# An antibody Fv against a phage tail assembly protein

The target, a phage tail assembly protein from Nitrosomonadales: MAFKLAVSETYPHAVIVQLPGEKTPRKLELDFYRLSQAQLTDLSARSRAGEIDDKQFGREVVAGWSGKAVTDEAGDAIEFSASALEQLLEVYPVPASIVTAFYESIGGAKQKN

The starting binder: VH: EVQLVESGGGLVQPGGSLRLSCAASGLTLSKESMRWVRQAPGKGLEWVSLISKDGSTSYADSVKGRFIISRHNSKNILYLQMNSLRAEDTAVYFCARLNIGKFKNVWGQGTAVTVSA VL: DIQLTQSPSFLSASVGDRVTITCRASQGISKYLAWYQQKPGRAPKLLIYAADRLHSGVPSRFSGSGSGTVFTLTISSLQPEDFATYYCQQYYEDPLTFGQGTKLEIK

A model of the two together, with the target as the first chain:
């Protein structure tokens, strides 16, 4: 089977979030952008240099979510939007959890710390 | 590569109807929030309508009740049914994916609609 | 709805000039601001996203800055092909809205 050069622009991945005071980690199903080699190199360099924090990292890699991946207190789905993403990124430790999950999703811990 | 191609524009009399189509390739419309944006001659860009990933729809006040956005998932085509057309609806109509765009917003080339007696 | 106001609405400049266009939002939108270039008869072309990130294939003379409510687009050395209309667009929340445009003309 031939390798098709055209690949999807995004892909789903689970982010495991350990909230303070909870015993069981929560699962957050997000869609990540499929970054090119050049984009990944740039993102990683800026992150290592401290030029972007984990919230900004999240803004740059999260493409969306579907269904009831994120809900309000009543259990109703919150549709993906920039404002909804900002609310999600305010939840400690969601930004750091996204960073960890993103590097897991691309096949390695090459960019740990 | 993602591509959007609009069709269905033309000359129509006030009160008439027209259906615009937007054929998509390189993306799956049912997994996207898609929009129609228009531009009257010599004017700026104006949002017209949205169909969200979950199928919910919204409209600018100026077209509410007259325009219907829809999509055909298996054909991967976005539609805009325009009814009760007015001279003020004269514009080039673009279909677009205007993501929280880390790297790809996509516009079609537009289709011209002229509403004239 | 989030209103975007561009200034100036019209700008006359010479090749080689440095030009700056400002976009002001009616409420905070963090960095969820895009800049487009549009030439007559053409679809808008994305230049900048996330307020300051250059879109692929866009010349490095284009740059953006800002966060919150005030944003700028700068062209460091104007070229003949840069004479166009420029729009800002917010994507913080729906409806996605546009600035009224800035027409950049040759002096």

The site combined strand, loop and helix, and was rich in acidic residues. Heavy CDR-H2 faced target E79, CDR-H3 lay against target E9 and Y33, and the light chain met helical residues including target E60, A82, S83 and E86. Numbering runs sequentially along each chain.

All structures and binding outcomes here were predicted by computer, not measured.

## CDR-H2 and the target's loops

The first design carried heavy S56N, replacing a serine that only grazed target E79. The binder was predicted to hold the target far more tightly than the starting design did. N56 packed against E79 and hydrogen-bonded to it, probably because the longer side chain brought a donor within reach of the carboxylate. This became the best design so far.

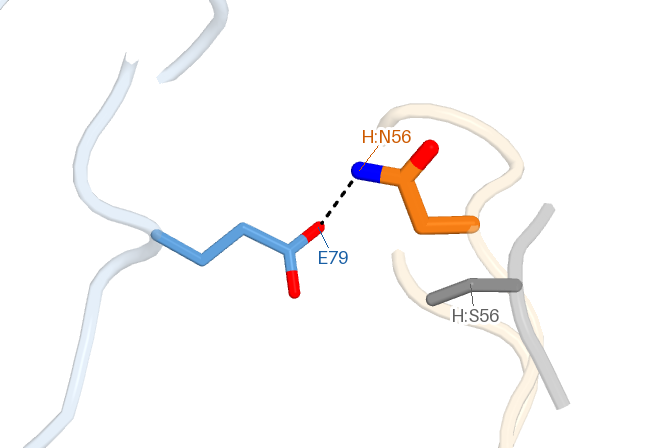
Heavy S56N beside target E79, with the old side chain gray, the new one orange and target residues blue. Each close-up shows one of several predicted models, with close polar atoms joined by dashes; the text follows the consensus of the predictions, so the two can differ.

Next came heavy D54Q/R97K. D54 had rested on target S66 and hydrogen-bonded to the G67 backbone, close to the like charge of E79, while R97 formed a salt bridge with target E9. The predicted effect on binding was strongly unfavorable, and the pair was dropped. No reliable pose emerged. Glutamine may have been too long for the loop, or lysine a poor substitute for arginine's broad guanidinium group.

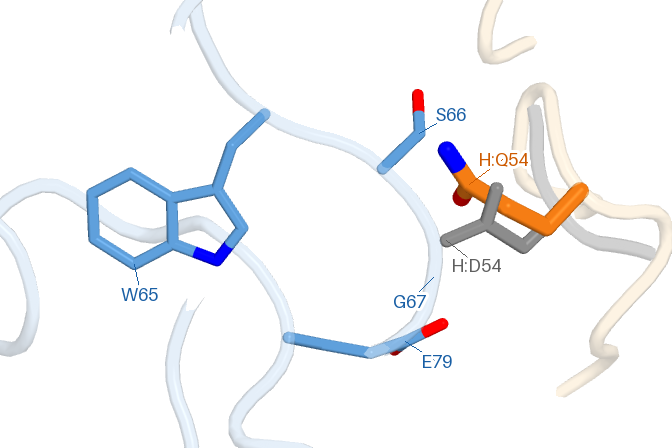
Heavy D54Q, laid onto the earlier pose, with target W65, S66, G67 and E79.

## Aromatic residues of CDR-H3 and the light chain

Heavy F103Y was paired with light Y92R. F103 had packed against target Y33 and Q39, and Y92 against target A82 and S83, with which it also made backbone hydrogen bonds. Together the substitutions were predicted to weaken binding greatly, and were discarded. The binder could not be placed with confidence, so the cost may have come from the added hydroxyl, from trading a ring for a charge, or both.

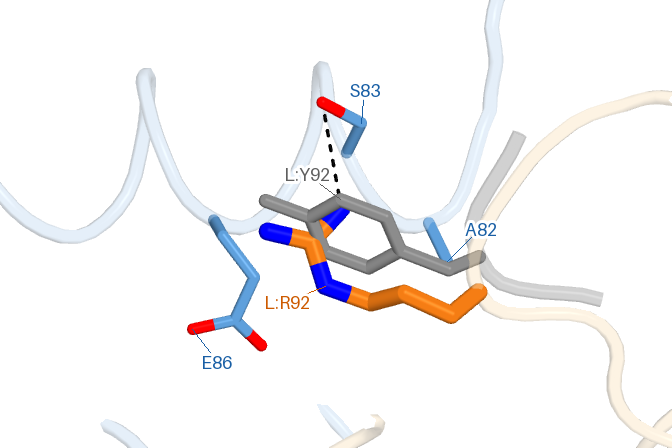
Light Y92R with target A82, S83 and E86.

Consider heavy F103Y with light E93P, which altered the same phenylalanine and a glutamate that brushed target S83. Predicted binding fell far below that of the best design so far, and neither was kept. The pose was again uncertain. Proline restricts the backbone and could have distorted CDR-L3 beside Y92.

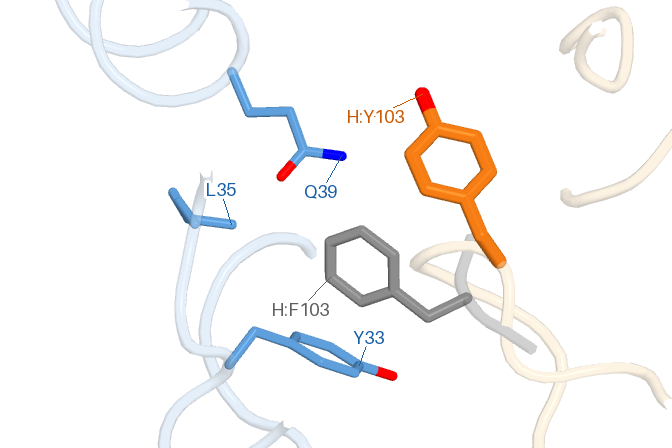
Heavy F103Y, laid onto the earlier pose, with target Y33, L35 and Q39.

Another design joined heavy F103Y to light Y32G. Y32 had covered target A82 and E86 and hydrogen-bonded to E86. The modelled hold was far looser, with no dependable pose, and the design was set aside. Glycine could supply neither the ring nor its hydroxyl. F103Y was common to these three designs, which made it suspect, but it was never tested alone.

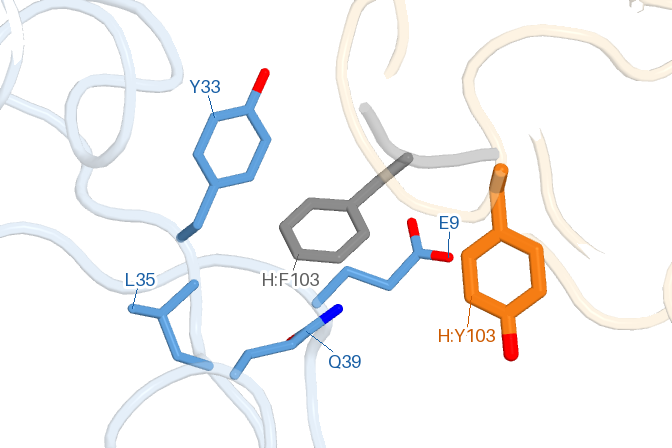
Heavy F103Y, overlaid on the earlier pose, near target E9, Y33, L35 and Q39.

Light Y92F removed only the hydroxyl from the ring lying on target A82 and S83. Its predicted effect on binding was about neutral, and the tyrosine stayed. F92 kept the packing and the backbone hydrogen bond to S83, though not the one to A82. The hydroxyl therefore seemed dispensable.

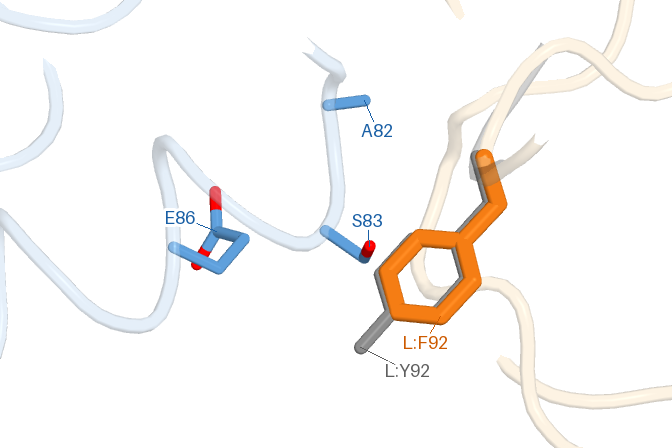
Light Y92F with target A82, S83 and E86.

## Heavy-chain contacts across the strands and loops

Heavy R97H/I100T changed the arginine paired with target E9 and an isoleucine packed against target F80. These substitutions were predicted to weaken binding sharply and were not retained. The binder adopted a different pose, in which neither new residue made a lasting contact. Histidine is shorter than arginine and mostly uncharged, and threonine offers less nonpolar surface than isoleucine, so either could have loosened CDR-H3.

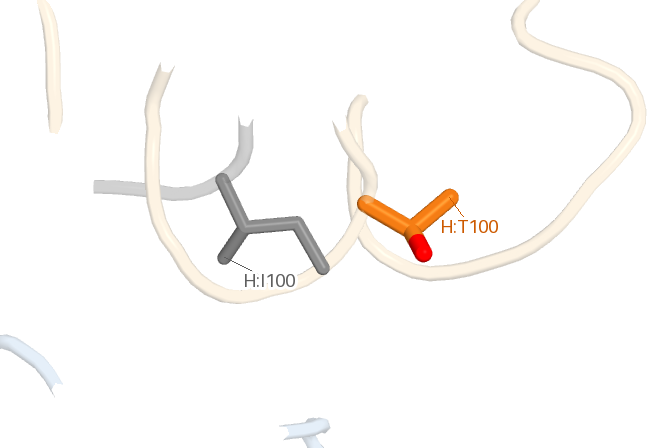
Heavy I100T, with the old binder laid onto the new pose and no target residue near enough to draw.

Consider next heavy S52E/K53G. S52 had hydrogen-bonded to target E79, and K53 had formed a salt bridge with target D31. Expected binding was much worse, no trustworthy pose was found, and the pair was abandoned. Adding a carboxylate beside E79 while removing the positive partner of D31 plausibly made the loop repel this acidic surface.

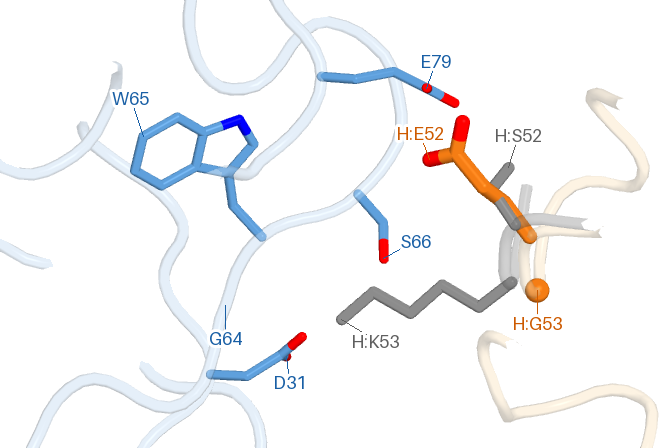
Heavy S52E/K53G, laid onto the earlier pose, with target D31, G64, W65, S66 and E79.

Heavy S52G/F103M replaced the serine bonded to target E79 and the ring against target Y33 and Q39. This binder was predicted to hold far more loosely than the best design so far, which stood. Its placement was unresolved. Glycine has no hydroxyl to donate and methionine no flat aromatic face, but the two effects could not be separated.

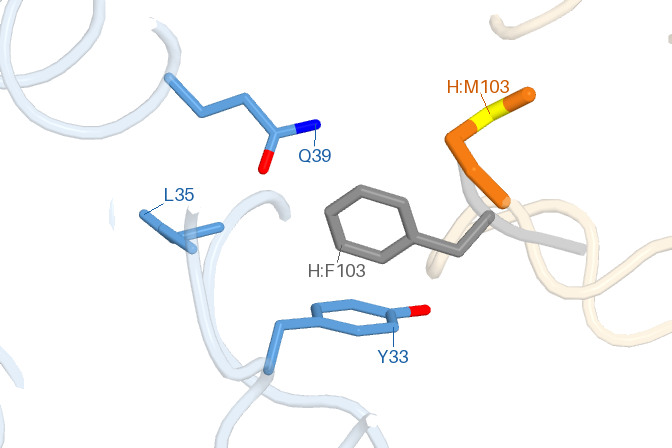
Heavy F103M, laid onto the earlier pose, with target Y33, L35 and Q39.

## The light chain and the target's helices

In light S30L/R53K, the original serine had no consistent contact, while the arginine formed a salt bridge with target E60 but lay near the positive R46. The predicted effect was favorable, and this became the best design so far. L30 packed on target E86, K53 only skimmed E60 and no longer crowded R46, and heavy F103 gained packing against target E9. Added packing and reduced repulsion may together have outweighed the lost salt bridge.

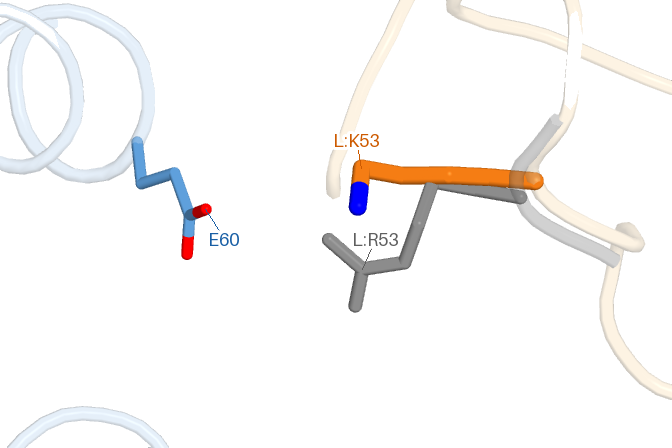
Light R53K beside target E60.

Light L30S/Y92D reverted the leucine on target E86 and replaced the ring on target A82 and S83. The pair was predicted to weaken binding severely, gave no credible pose and was rejected. Earlier designs had docked with S30, so aspartate was the likelier cause: it removed the ring and brought negative charge toward E86.

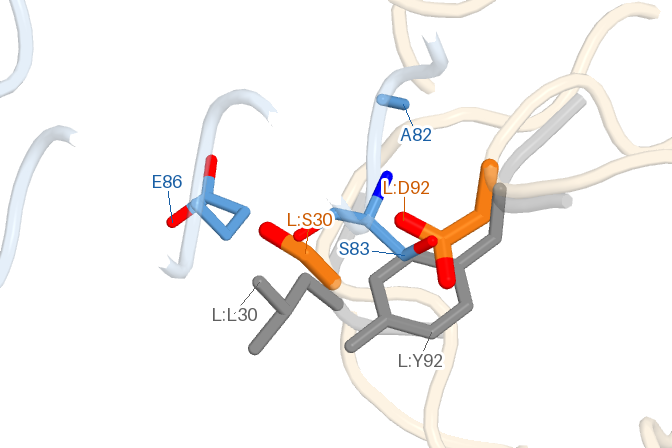
Light L30S/Y92D, laid onto the earlier pose, with target A82, S83 and E86.

Now consider heavy D54H with light Y92P. D54 had contacted target S66 and G67, and Y92 had packed on target A82 and S83, with a backbone hydrogen bond to S83. Modelled binding was far poorer, without a settled pose, and both were dropped. Histidine may have been too bulky for the loop, while proline lacks both the aromatic ring and a backbone NH.

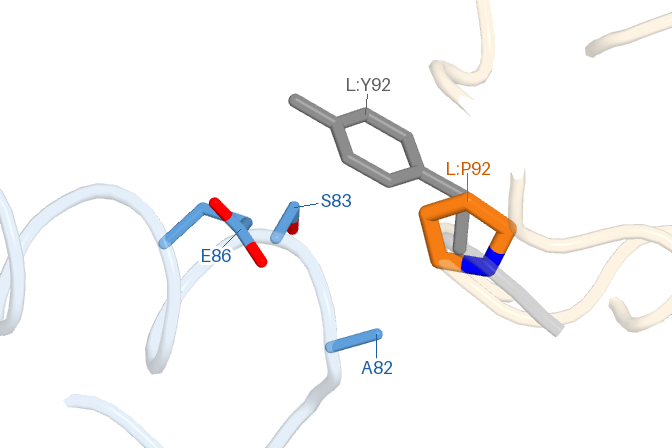
Light Y92P, laid onto the earlier pose, with target A82, S83 and E86.

## CDR-H3 and CDR-L3

Heavy K102R came with light E93D. K102 had packed against target Y33, L35 and E60, while E93 made only glancing contact with target S83. The binder was predicted to hold more tightly, and both substitutions were carried forward. R102 still packed on Y33 and L35, and now formed a salt bridge with E60 and a hydrogen bond to its backbone, despite lying near target R46. D93 hydrogen-bonded to S83, although light Y92 lost its packing on A82. The guanidinium's extra donors and the shorter acid's placement could each have helped.

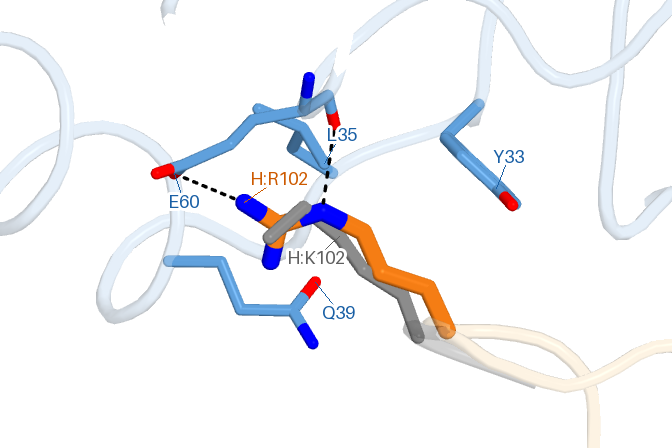
Heavy K102R with target Y33, L35, Q39 and E60.

Heavy K104Y was combined with light Y92F. K104 had just reached target E9, and Y92 packed on target S83 and hydrogen-bonded to its backbone. The computed effect was strongly unfavorable, and the design was not kept. In a shifted pose, Y104 had no stable contact and heavy K53 lost its contacts with target W65 and S66, while F92 kept S83 and added a backbone bond to A82. Since Y92F alone had been neutral in an earlier design, K104Y was the likelier cause.

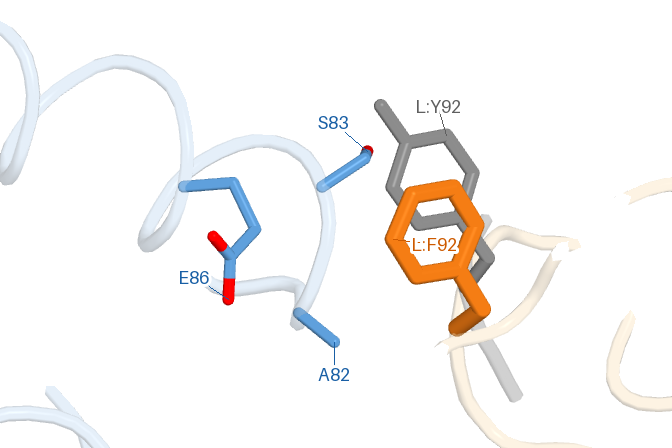
Light Y92F against target A82, S83 and E86.

Heavy G101N/K104Y changed a glycine at the edge of target Y33 and the same lysine near target E9. The pair was predicted to weaken binding greatly and was discarded. The pose shifted: N101 packed on target F80 and Y104 found no regular partner, while heavy S52 and K53 lost their hydrogen bonds to target E79 and W65. K104's slight contact did not explain these losses, though its charge may have mattered near E9, or tyrosine may have reshaped the loop.

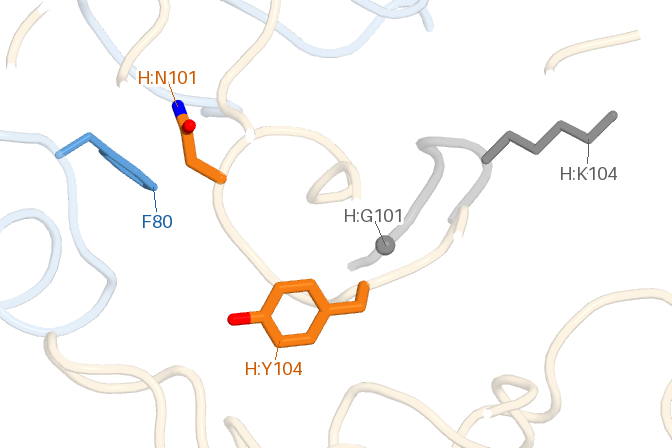
Heavy G101N/K104Y near target F80, with the old binder laid onto the new pose.

## The whole interface

The best design overall carried heavy S56N/K102R and light S30L/R53K/E93D. It was predicted to bind far better than the start, with a confidently modelled interface.

Its sequence: VH: EVQLVESGGGLVQPGGSLRLSCAASGLTLSKESMRWVRQAPGKGLEWVSLISKDGNTSYADSVKGRFIISRHNSKNILYLQMNSLRAEDTAVYFCARLNIGRFKNVWGQGTAVTVSA VL: DIQLTQSPSFLSASVGDRVTITCRASQGILKYLAWYQQKPGRAPKLLIYAADKLHSGVPSRFSGSGSGTVFTLTISSLQPEDFATYYCQQYYDDPLTFGQGTKLEIK

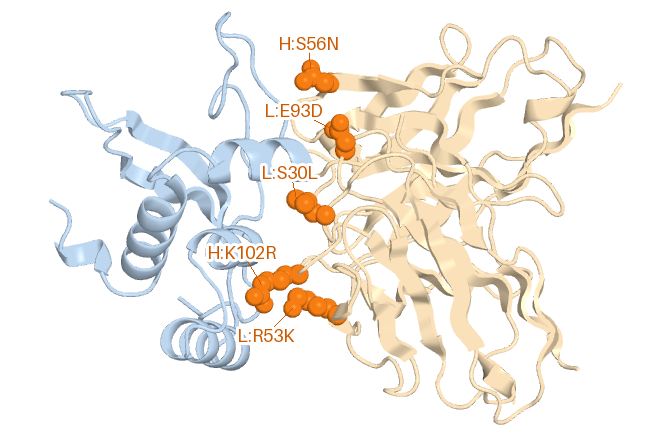
The final complex, with the target pale blue, the binder pale orange and side chains that differ from the start as orange spheres.

The predictions favored meeting the target's acids with positive charges and hydrogen-bond donors: heavy R97 for E9, heavy K53 for D31, heavy R102 for E60, and heavy S52 and N56 for E79. Of the gains, only N56 was isolated. Short acids fitted at heavy 54, against the target's G67 backbone, and at light 93, against target S83.

They also favored phenylalanine at heavy 103 against target Y33, tyrosine at light 32 and leucine at light 30 over target E86, and either tyrosine or phenylalanine at light 92 beside target S83.

They argued against removing those rings, adding proline to CDR-L3, placing new acids at heavy 52 or light 92, and replacing heavy D54, R97 or K104. Each of these warnings came from paired substitutions, so the blame on any single residue remains an inference.